# Shaping a minibinder against a DivIVA domain-containing protein

The surface covered by this minibinder was a patch of helices and loops on a DivIVA domain-containing protein from Flexivirga. Arginines and acidic residues lay across it, interspersed with nonpolar side chains.

Target sequence: MVRTLWTADHISRVEKPTLTTQPRGGYVMADVQRQLDRVVSLMRAQQPVPAIGTVGLRRARFKEGYTPESVTALFDNIAEWQRQLNIQHEVYDVDTADQQSDDRSRLKWSREQQVWVREIAFTTTRFGSAYEVDQVDDFLDNVLRAMGNGEPLPNIQSAQFHMARTGRGGYDAAAVDHFLDQLERIRPLN

Starting binder, 63 residues: QEEEELEERKEELIRSVRENFRAYGLPSEALEARVRSAREPSEVRRARAIMIMTVDEAARRRR

Co-folded model of the target and the binder:
Amino acid sequence: MVRTLWTADHISRVEKPTLTTQPRGGYVMADVQRQLDRVVSLMRAQQPVPAIGTVGLRRARFKEGYTPESVTALFDNIAEWQRQLNIQHEVYDVDTADQQSDDRSRLKWSREQQVWVREIAFTTTRFGSAYEVDQVDDFLDNVLRAMGNGEPLPNIQSAQFHMARTGRGGYDAAAVDHFLDQLERIRPLN
Amino acid sequence: QEEEELEERKEELIRSVRENFRAYGLPSEALEARVRSAREPSEVRRARAIMIMTVDEAARRRR
Repeated sequence: MVRTLWTADHISRVEKPTLTTQPRGGYVMADVQRQLDRVVSLMRAQQPVPAIGTVGLRRARFKEGYTPESVTALFDNIAEWQRQLNIQHEVYDVDTADQQSDDRSRLKWSREQQVWVREIAFTTTRFGSAYEVDQVDDFLDNVLRAMGNGEPLPNIQSAQFHMARTGRGGYDAAAVDHFLDQLERIRPLN
Repeated sequence: QEEEELEERKEELIRSVRENFRAYGLPSEALEARVRSAREPSEVRRARAIMIMTVDEAARRRR
């Protein structure tokens, strides 16, 4: 059995999803919401979330519904988060016995928070705004080292990354910014 | 251009993995293989993150 540690941010992104609508032919909103409610219930219970598909969702013929593109993207994100949690279990399961530290001066960043930073993936792009890969990677290395040392995270609001030069690839800036917003909201266990 | 930069990052990371794992008596071959198989910057970053977390754990166990 895989230990699954869903964060409040995962739950928030499913409870208040960024879905787009179309006037006809989208998925029935109630059907989509029913699936998301089930996902949230599993996340709150710290249970694995099985892959969810669209095959059971009805189409809204004559009223507004969610676009298939936005629903599929959300369901794919949820599946990716579950897959990343499964991989973490394989790599770091041996550490479960070392969970009671007596050093009360250290911030206690959970294994799951550290794995989340470790496993985040950004699409690279040559089109639109992209950040230099090395600068983002260096910052995230510093975040991981701070977590491992029981220290406060580097100042996220002051993090600055150079844009990748025209024609060169870099990390999609919107994706990085979204992740940094999530990172700013996490708190140590103590 | 991008492929050359990616391969340079991979070679630097492989050296770093070897040095850090050797310092703690850890076998490095599996993580080296993971780095060699990386085809995108995010995969290289994830491999480096694995190295960082592994070394930090080993350092805590040594005292």

All structures and binding outcomes described here came from computation, and none was measured.

The binder's third helix made most of the contacts, while its first helix reached target residues including Arg126, Asp134 and Arg168. Each round introduced mutations into the template, the best design up to that point, and was judged against it.

## Round 1: A49S and M53N

With A49S and M53N, predicted affinity decreased sharply. In helix 3 of the template, Ala49 rested against target Arg118, and Met53 lay among target Tyr92, Gln114, Arg118 and Leu144. The variant could not be placed reliably on the target and was dropped. Polar groups probably suited these packing sites poorly, although the two effects could not be separated.

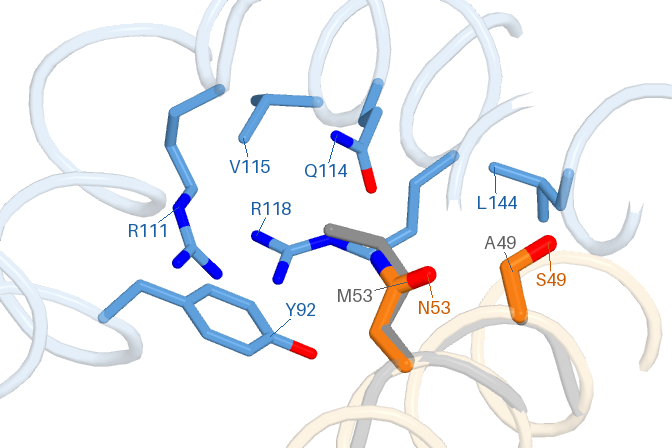
A49S and M53N laid onto the template's pose near target Gln114, Arg118 and Leu144, with old side chains gray, new ones orange and target residues blue. Here and below, any dashes link polar atoms that lie close in one sampled model; the text counts only contacts that most of the models share.

## Round 2: R48K

R48K was predicted to diminish binding greatly, and the template was retained. Arg48, on binder helix 3, had formed salt bridges with target Asp137 and Asp141. Lysine preserved the charge but gave no dependable pose, suggesting that the site needed arginine's reach or its broad, hydrogen-bonding guanidinium group.

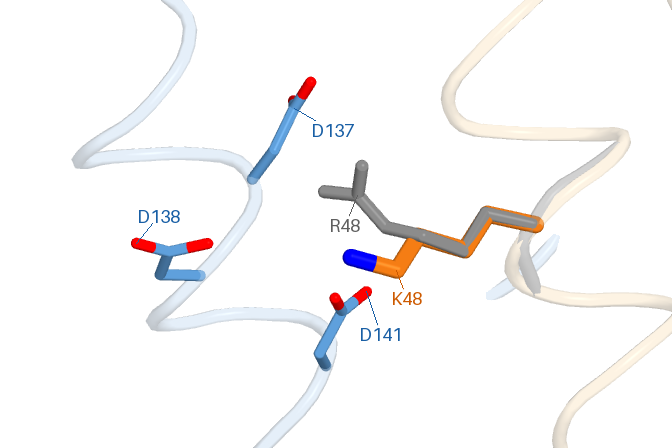
R48K on the template's pose, beside target Asp137, Asp138 and Asp141.

## Round 3: I52D and E57H

Predicted binding was much reduced by I52D with E57H, so neither was kept. On binder helix 3, Ile52 had leaned against target Asp141 and Arg145, while Glu57 sat near the like-charged target Asp95. Histidine might have eased that repulsion, but aspartate at position 52 would have traded nonpolar packing for a negative charge beside Asp141. With the pose uncertain, neither mutation could be singled out.

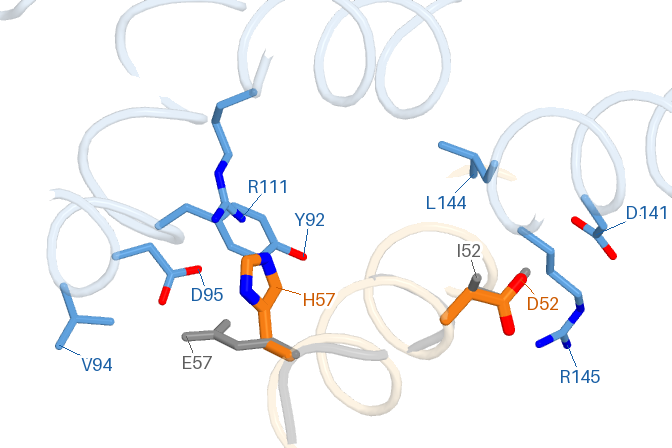
I52D and E57H on the template's pose, with target Asp95, Asp141 and Arg145.

## Round 4: R61L

R61L left predicted binding essentially unchanged and was not adopted. Late in binder helix 3, Arg61 had paired with target Asp95. Leucine found no lasting partner, while binder Met53 gained a contact with target Arg111. The salt bridge appeared to be dispensable.

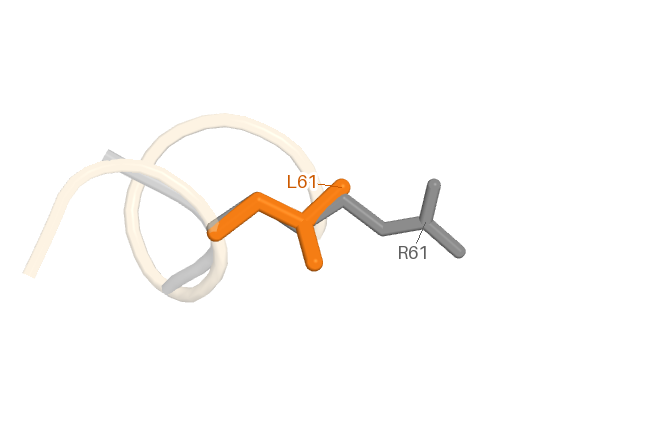
R61L, with the template laid onto the variant's pose and no target residue near enough to draw.

## Round 5: R48Y

After R48Y, predicted affinity decreased steeply, and the template stood. Tyrosine lacked the positive charge that binder Arg48 had offered to target Asp137 and Asp141. No convincing complex emerged, so a large polar ring seemed a poor substitute at this acidic patch.

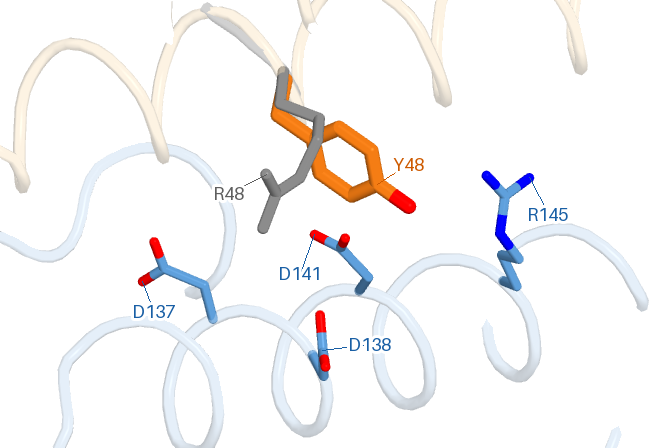
R48Y on the template's pose, near target Asp137, Asp141 and Arg145.

## Round 6: E5D and R61H

Together, E5D and R61H made little difference to predicted binding, and both were set aside. On binder helix 1, the shorter Asp5 maintained the salt bridge from Glu5 to target Arg168. Binder His61 lost the link to target Asp95, again suggesting that this pairing contributed little.

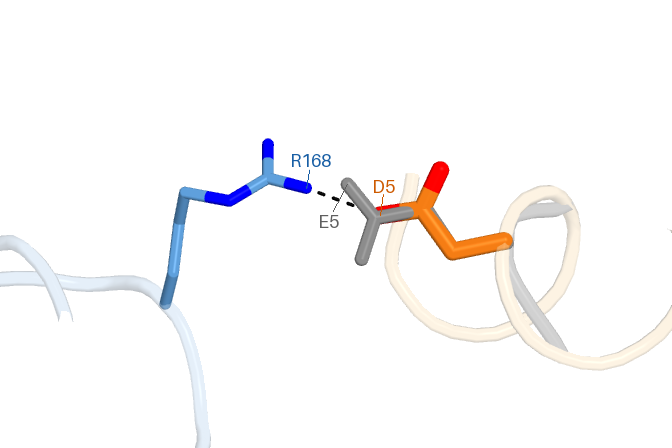
E5D beside target Arg168, with the template laid onto the variant's pose.

## Round 7: E2D

E2D was predicted to boost binding, and the variant became the template. Like the glutamate before it, Asp2 in binder helix 1 formed a salt bridge with target Arg126 and a hydrogen bond to the backbone of target Gly169. These contacts alone did not explain the gain. The pose shifted, however, so the shorter side chain may have let the binder settle more favorably.

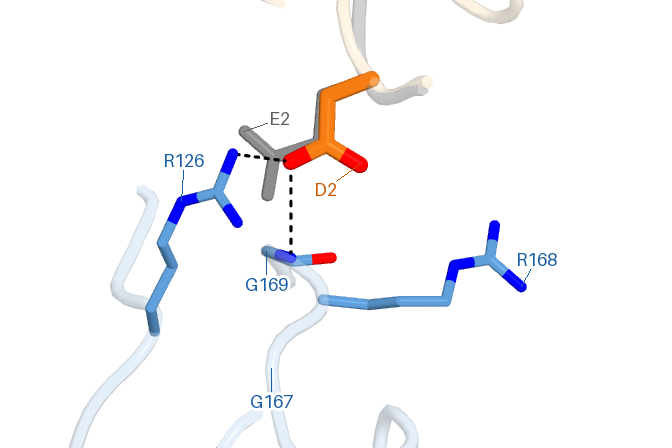
E2D with target Arg126, Gly167, Arg168 and Gly169.

## Round 8: I52F

Predicted binding was severely reduced by I52F, which was discarded. Binder Ile52 had fitted against target Asp141 and Arg145, whereas the variant had no well-defined placement. Phenylalanine is also nonpolar, so its bulk or shape was the likelier difficulty.

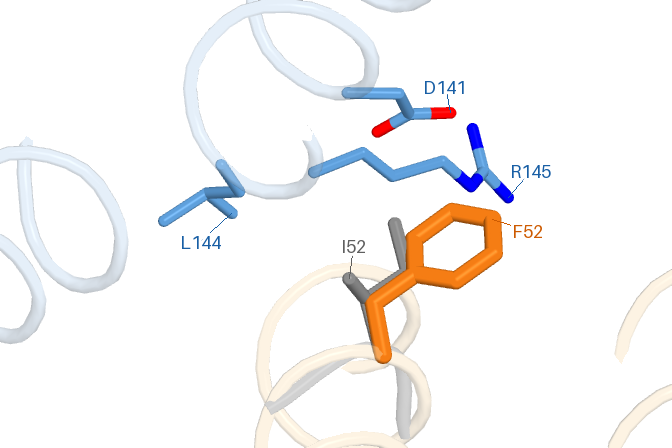
I52F on the template's pose, against target Asp141, Leu144 and Arg145.

## Round 9: E8R and R60E

Predicted affinity increased with E8R and R60E, and both entered the template. Arg60, on binder helix 3, had hydrogen-bonded to the backbone of target Gly148 but lay near the positive target Arg111. Glu60 instead formed a salt bridge with target Arg106. In binder helix 1, position 8 had no persistent contact before or after, and Glu5 came near the like-charged target Asp134. Better charge matching at position 60 was a plausible cause, but neither mutation was tested alone.

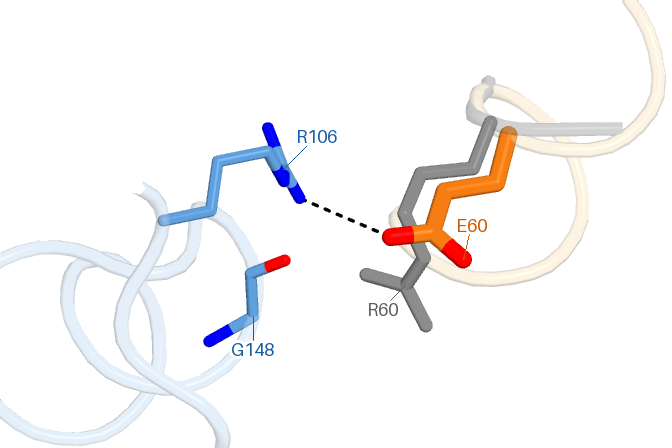
R60E near target Arg106 and Gly148, with the earlier binder laid onto the variant's pose.

## Round 10: Q1S

Q1S greatly improved predicted binding and was carried forward. At the binder's N-terminus, glutamine and serine alike only grazed target Arg168. Elsewhere, binder Pro41 gained a backbone hydrogen bond with target Tyr171, and binder Arg48 lost its bridge to target Asp137 while keeping Asp141. The smaller residue may have allowed a subtle adjustment, but the contacts did not account for so large a gain.

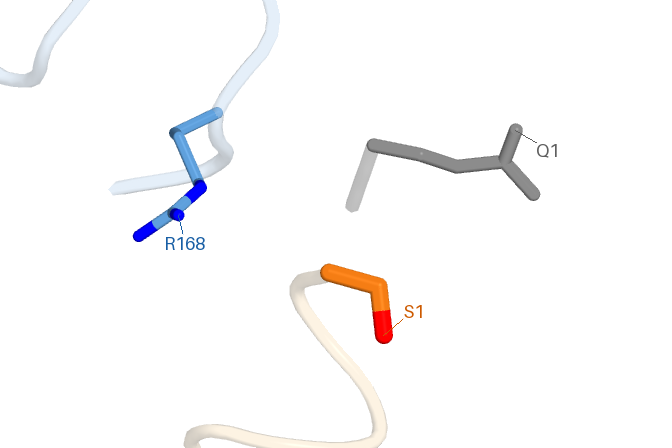
Q1S beside target Arg168.

## Round 11: R46E and R48K

The combination of R46E and R48K was predicted to diminish binding drastically and was rejected. On binder helix 3, Arg46 had paired with target Glu119, and Arg48 with target Asp141. The variant's position was unresolved. Glu46 might have repelled Glu119, but R48K had been very damaging alone, so the cost of R46E remained unknown.

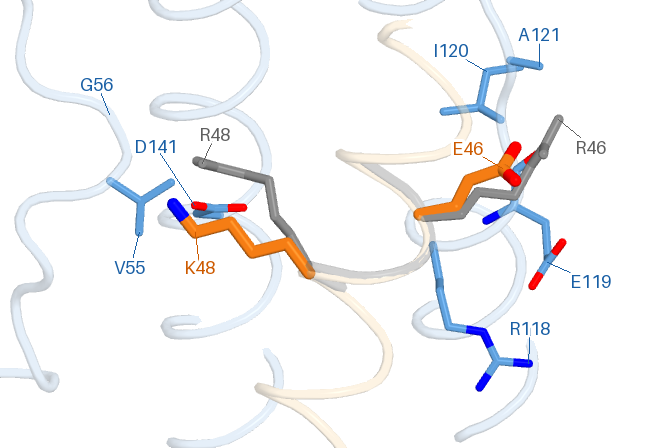
R46E and R48K on the template's pose, with target Arg118, Glu119 and Asp141.

## Round 12: I52W and M53L

I52W with M53L brought a large decrease in predicted affinity, leaving the template in place. Binder Ile52 had nestled against target Asp141, Leu144 and Arg145, and binder Met53 against target Arg111, Gln114, Arg118 and Leu144. No trustworthy pose remained. Tryptophan may have crowded its site, as suspected for phenylalanine, while leucine's effect was not isolated.

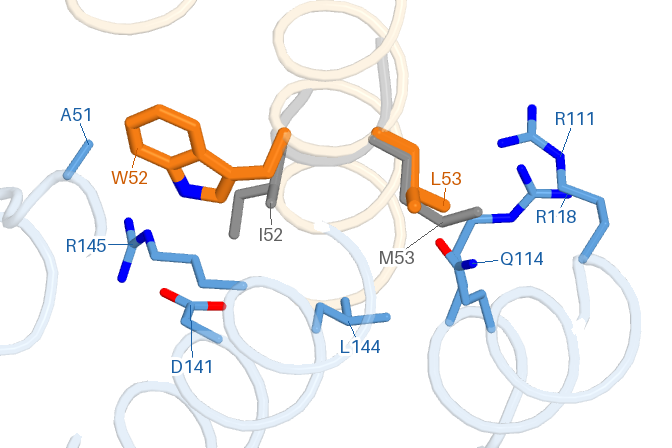
I52W and M53L on the template's pose, among target Gln114, Arg118, Asp141, Leu144 and Arg145.

## Round 13: R48T and R63Y

When R48T accompanied R63Y, predicted binding was strongly reduced, and neither was retained. The binder's terminal Arg63 had made no stable contact, whereas its Arg48 had bridged to target Asp141. The short, neutral threonine was therefore the likelier cause, though the variant gave no reliable structure to inspect.

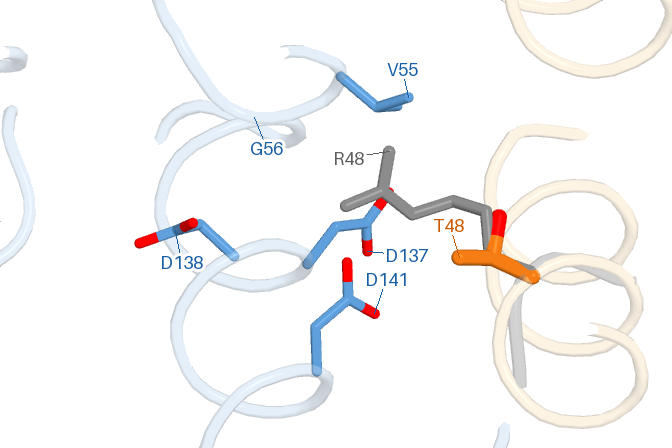
R48T on the template's pose, near target Asp137, Asp138 and Asp141.

## Round 14: A49I

A49I decreased predicted affinity by a wide margin, so the template kept alanine. The methyl group of binder Ala49 had sat against target Arg118. The variant found no clear placement, probably because the larger, branched side chain did not fit between the helices.

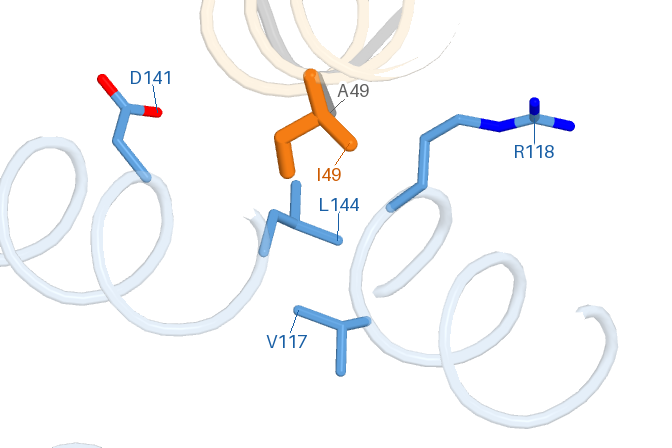
A49I on the template's pose, with target Val117, Arg118, Asp141 and Leu144.

## Round 15: M53W

M53W was predicted to diminish binding heavily and was not kept. The flexible chain of binder Met53 had lain among target Arg111, Gln114, Arg118 and Leu144. With tryptophan the pose became uncertain, perhaps because a rigid indole could not follow the same contour.

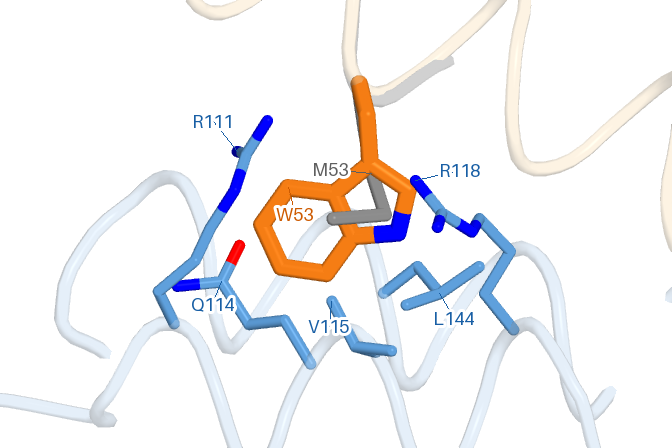
M53W on the template's pose, among target Arg111, Gln114, Arg118 and Leu144.

## Round 16: S1Y and R48M

With S1Y and R48M, predicted binding was greatly reduced, and the template stayed as it was. Binder Ser1 had only brushed target Arg168, while binder Arg48 had paired with target Asp141. The variant could not be positioned with confidence. Methionine's lack of a guanidinium group fitted the other results at position 48, although tyrosine may also have contributed.

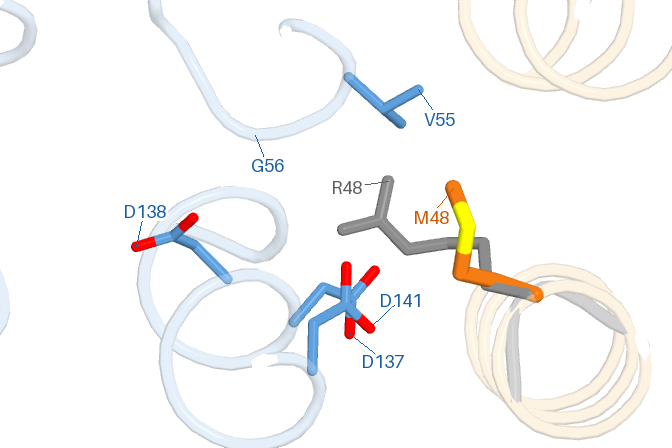
R48M on the template's pose, beside target Asp137, Asp138 and Asp141.

## The resulting design

The best design was the round 10 variant, which carried Q1S, E2D, E8R and R60E. Its predicted binding was far better than that of the starting design, and its interface was modelled with confidence.

Final sequence: SDEEELERRKEELIRSVRENFRAYGLPSEALEARVRSAREPSEVRRARAIMIMTVDEAAERRR

In the final model, binder Arg8 formed a salt bridge with target Asp134, and binder Glu57 with target Arg111. The round 9 pairing of binder Glu60 with target Arg106 was absent, a further reason not to credit that gain to R60E alone.

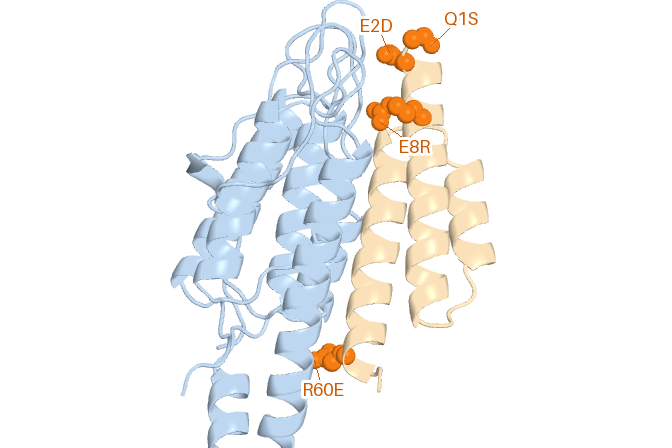
The whole final complex, with the target pale blue, the binder pale orange and side chains that differ from the start as orange spheres.

## What this target wants from a binder

The predictions favored a closely fitted third helix. At binder position 48 they favored arginine facing target Asp141, since every variant that replaced it fared far worse, even with lysine. They also favored a small alanine at 49 against target Arg118, isoleucine at 52 beside target Leu144 and Arg145, and a flexible methionine at 53.

Binder Pro41 against target Tyr171, Ser42 and Arg45 hydrogen-bonding to the target backbone, and Arg9 and Arg46 pairing with target Asp134 and Glu119 also supported the modelled interface, though none was varied alone. Position 61 tolerated the loss of its salt bridge.

The predicted gains lay at the edges, with serine at binder position 1, aspartate at 2, and the combination of arginine at 8 and glutamate at 60. In the center, the predictions favored keeping Arg48, avoiding added bulk at 49 and aromatic rings at 52 or 53, and, on the weaker evidence of paired mutations, keeping polar side chains out of those three packing positions.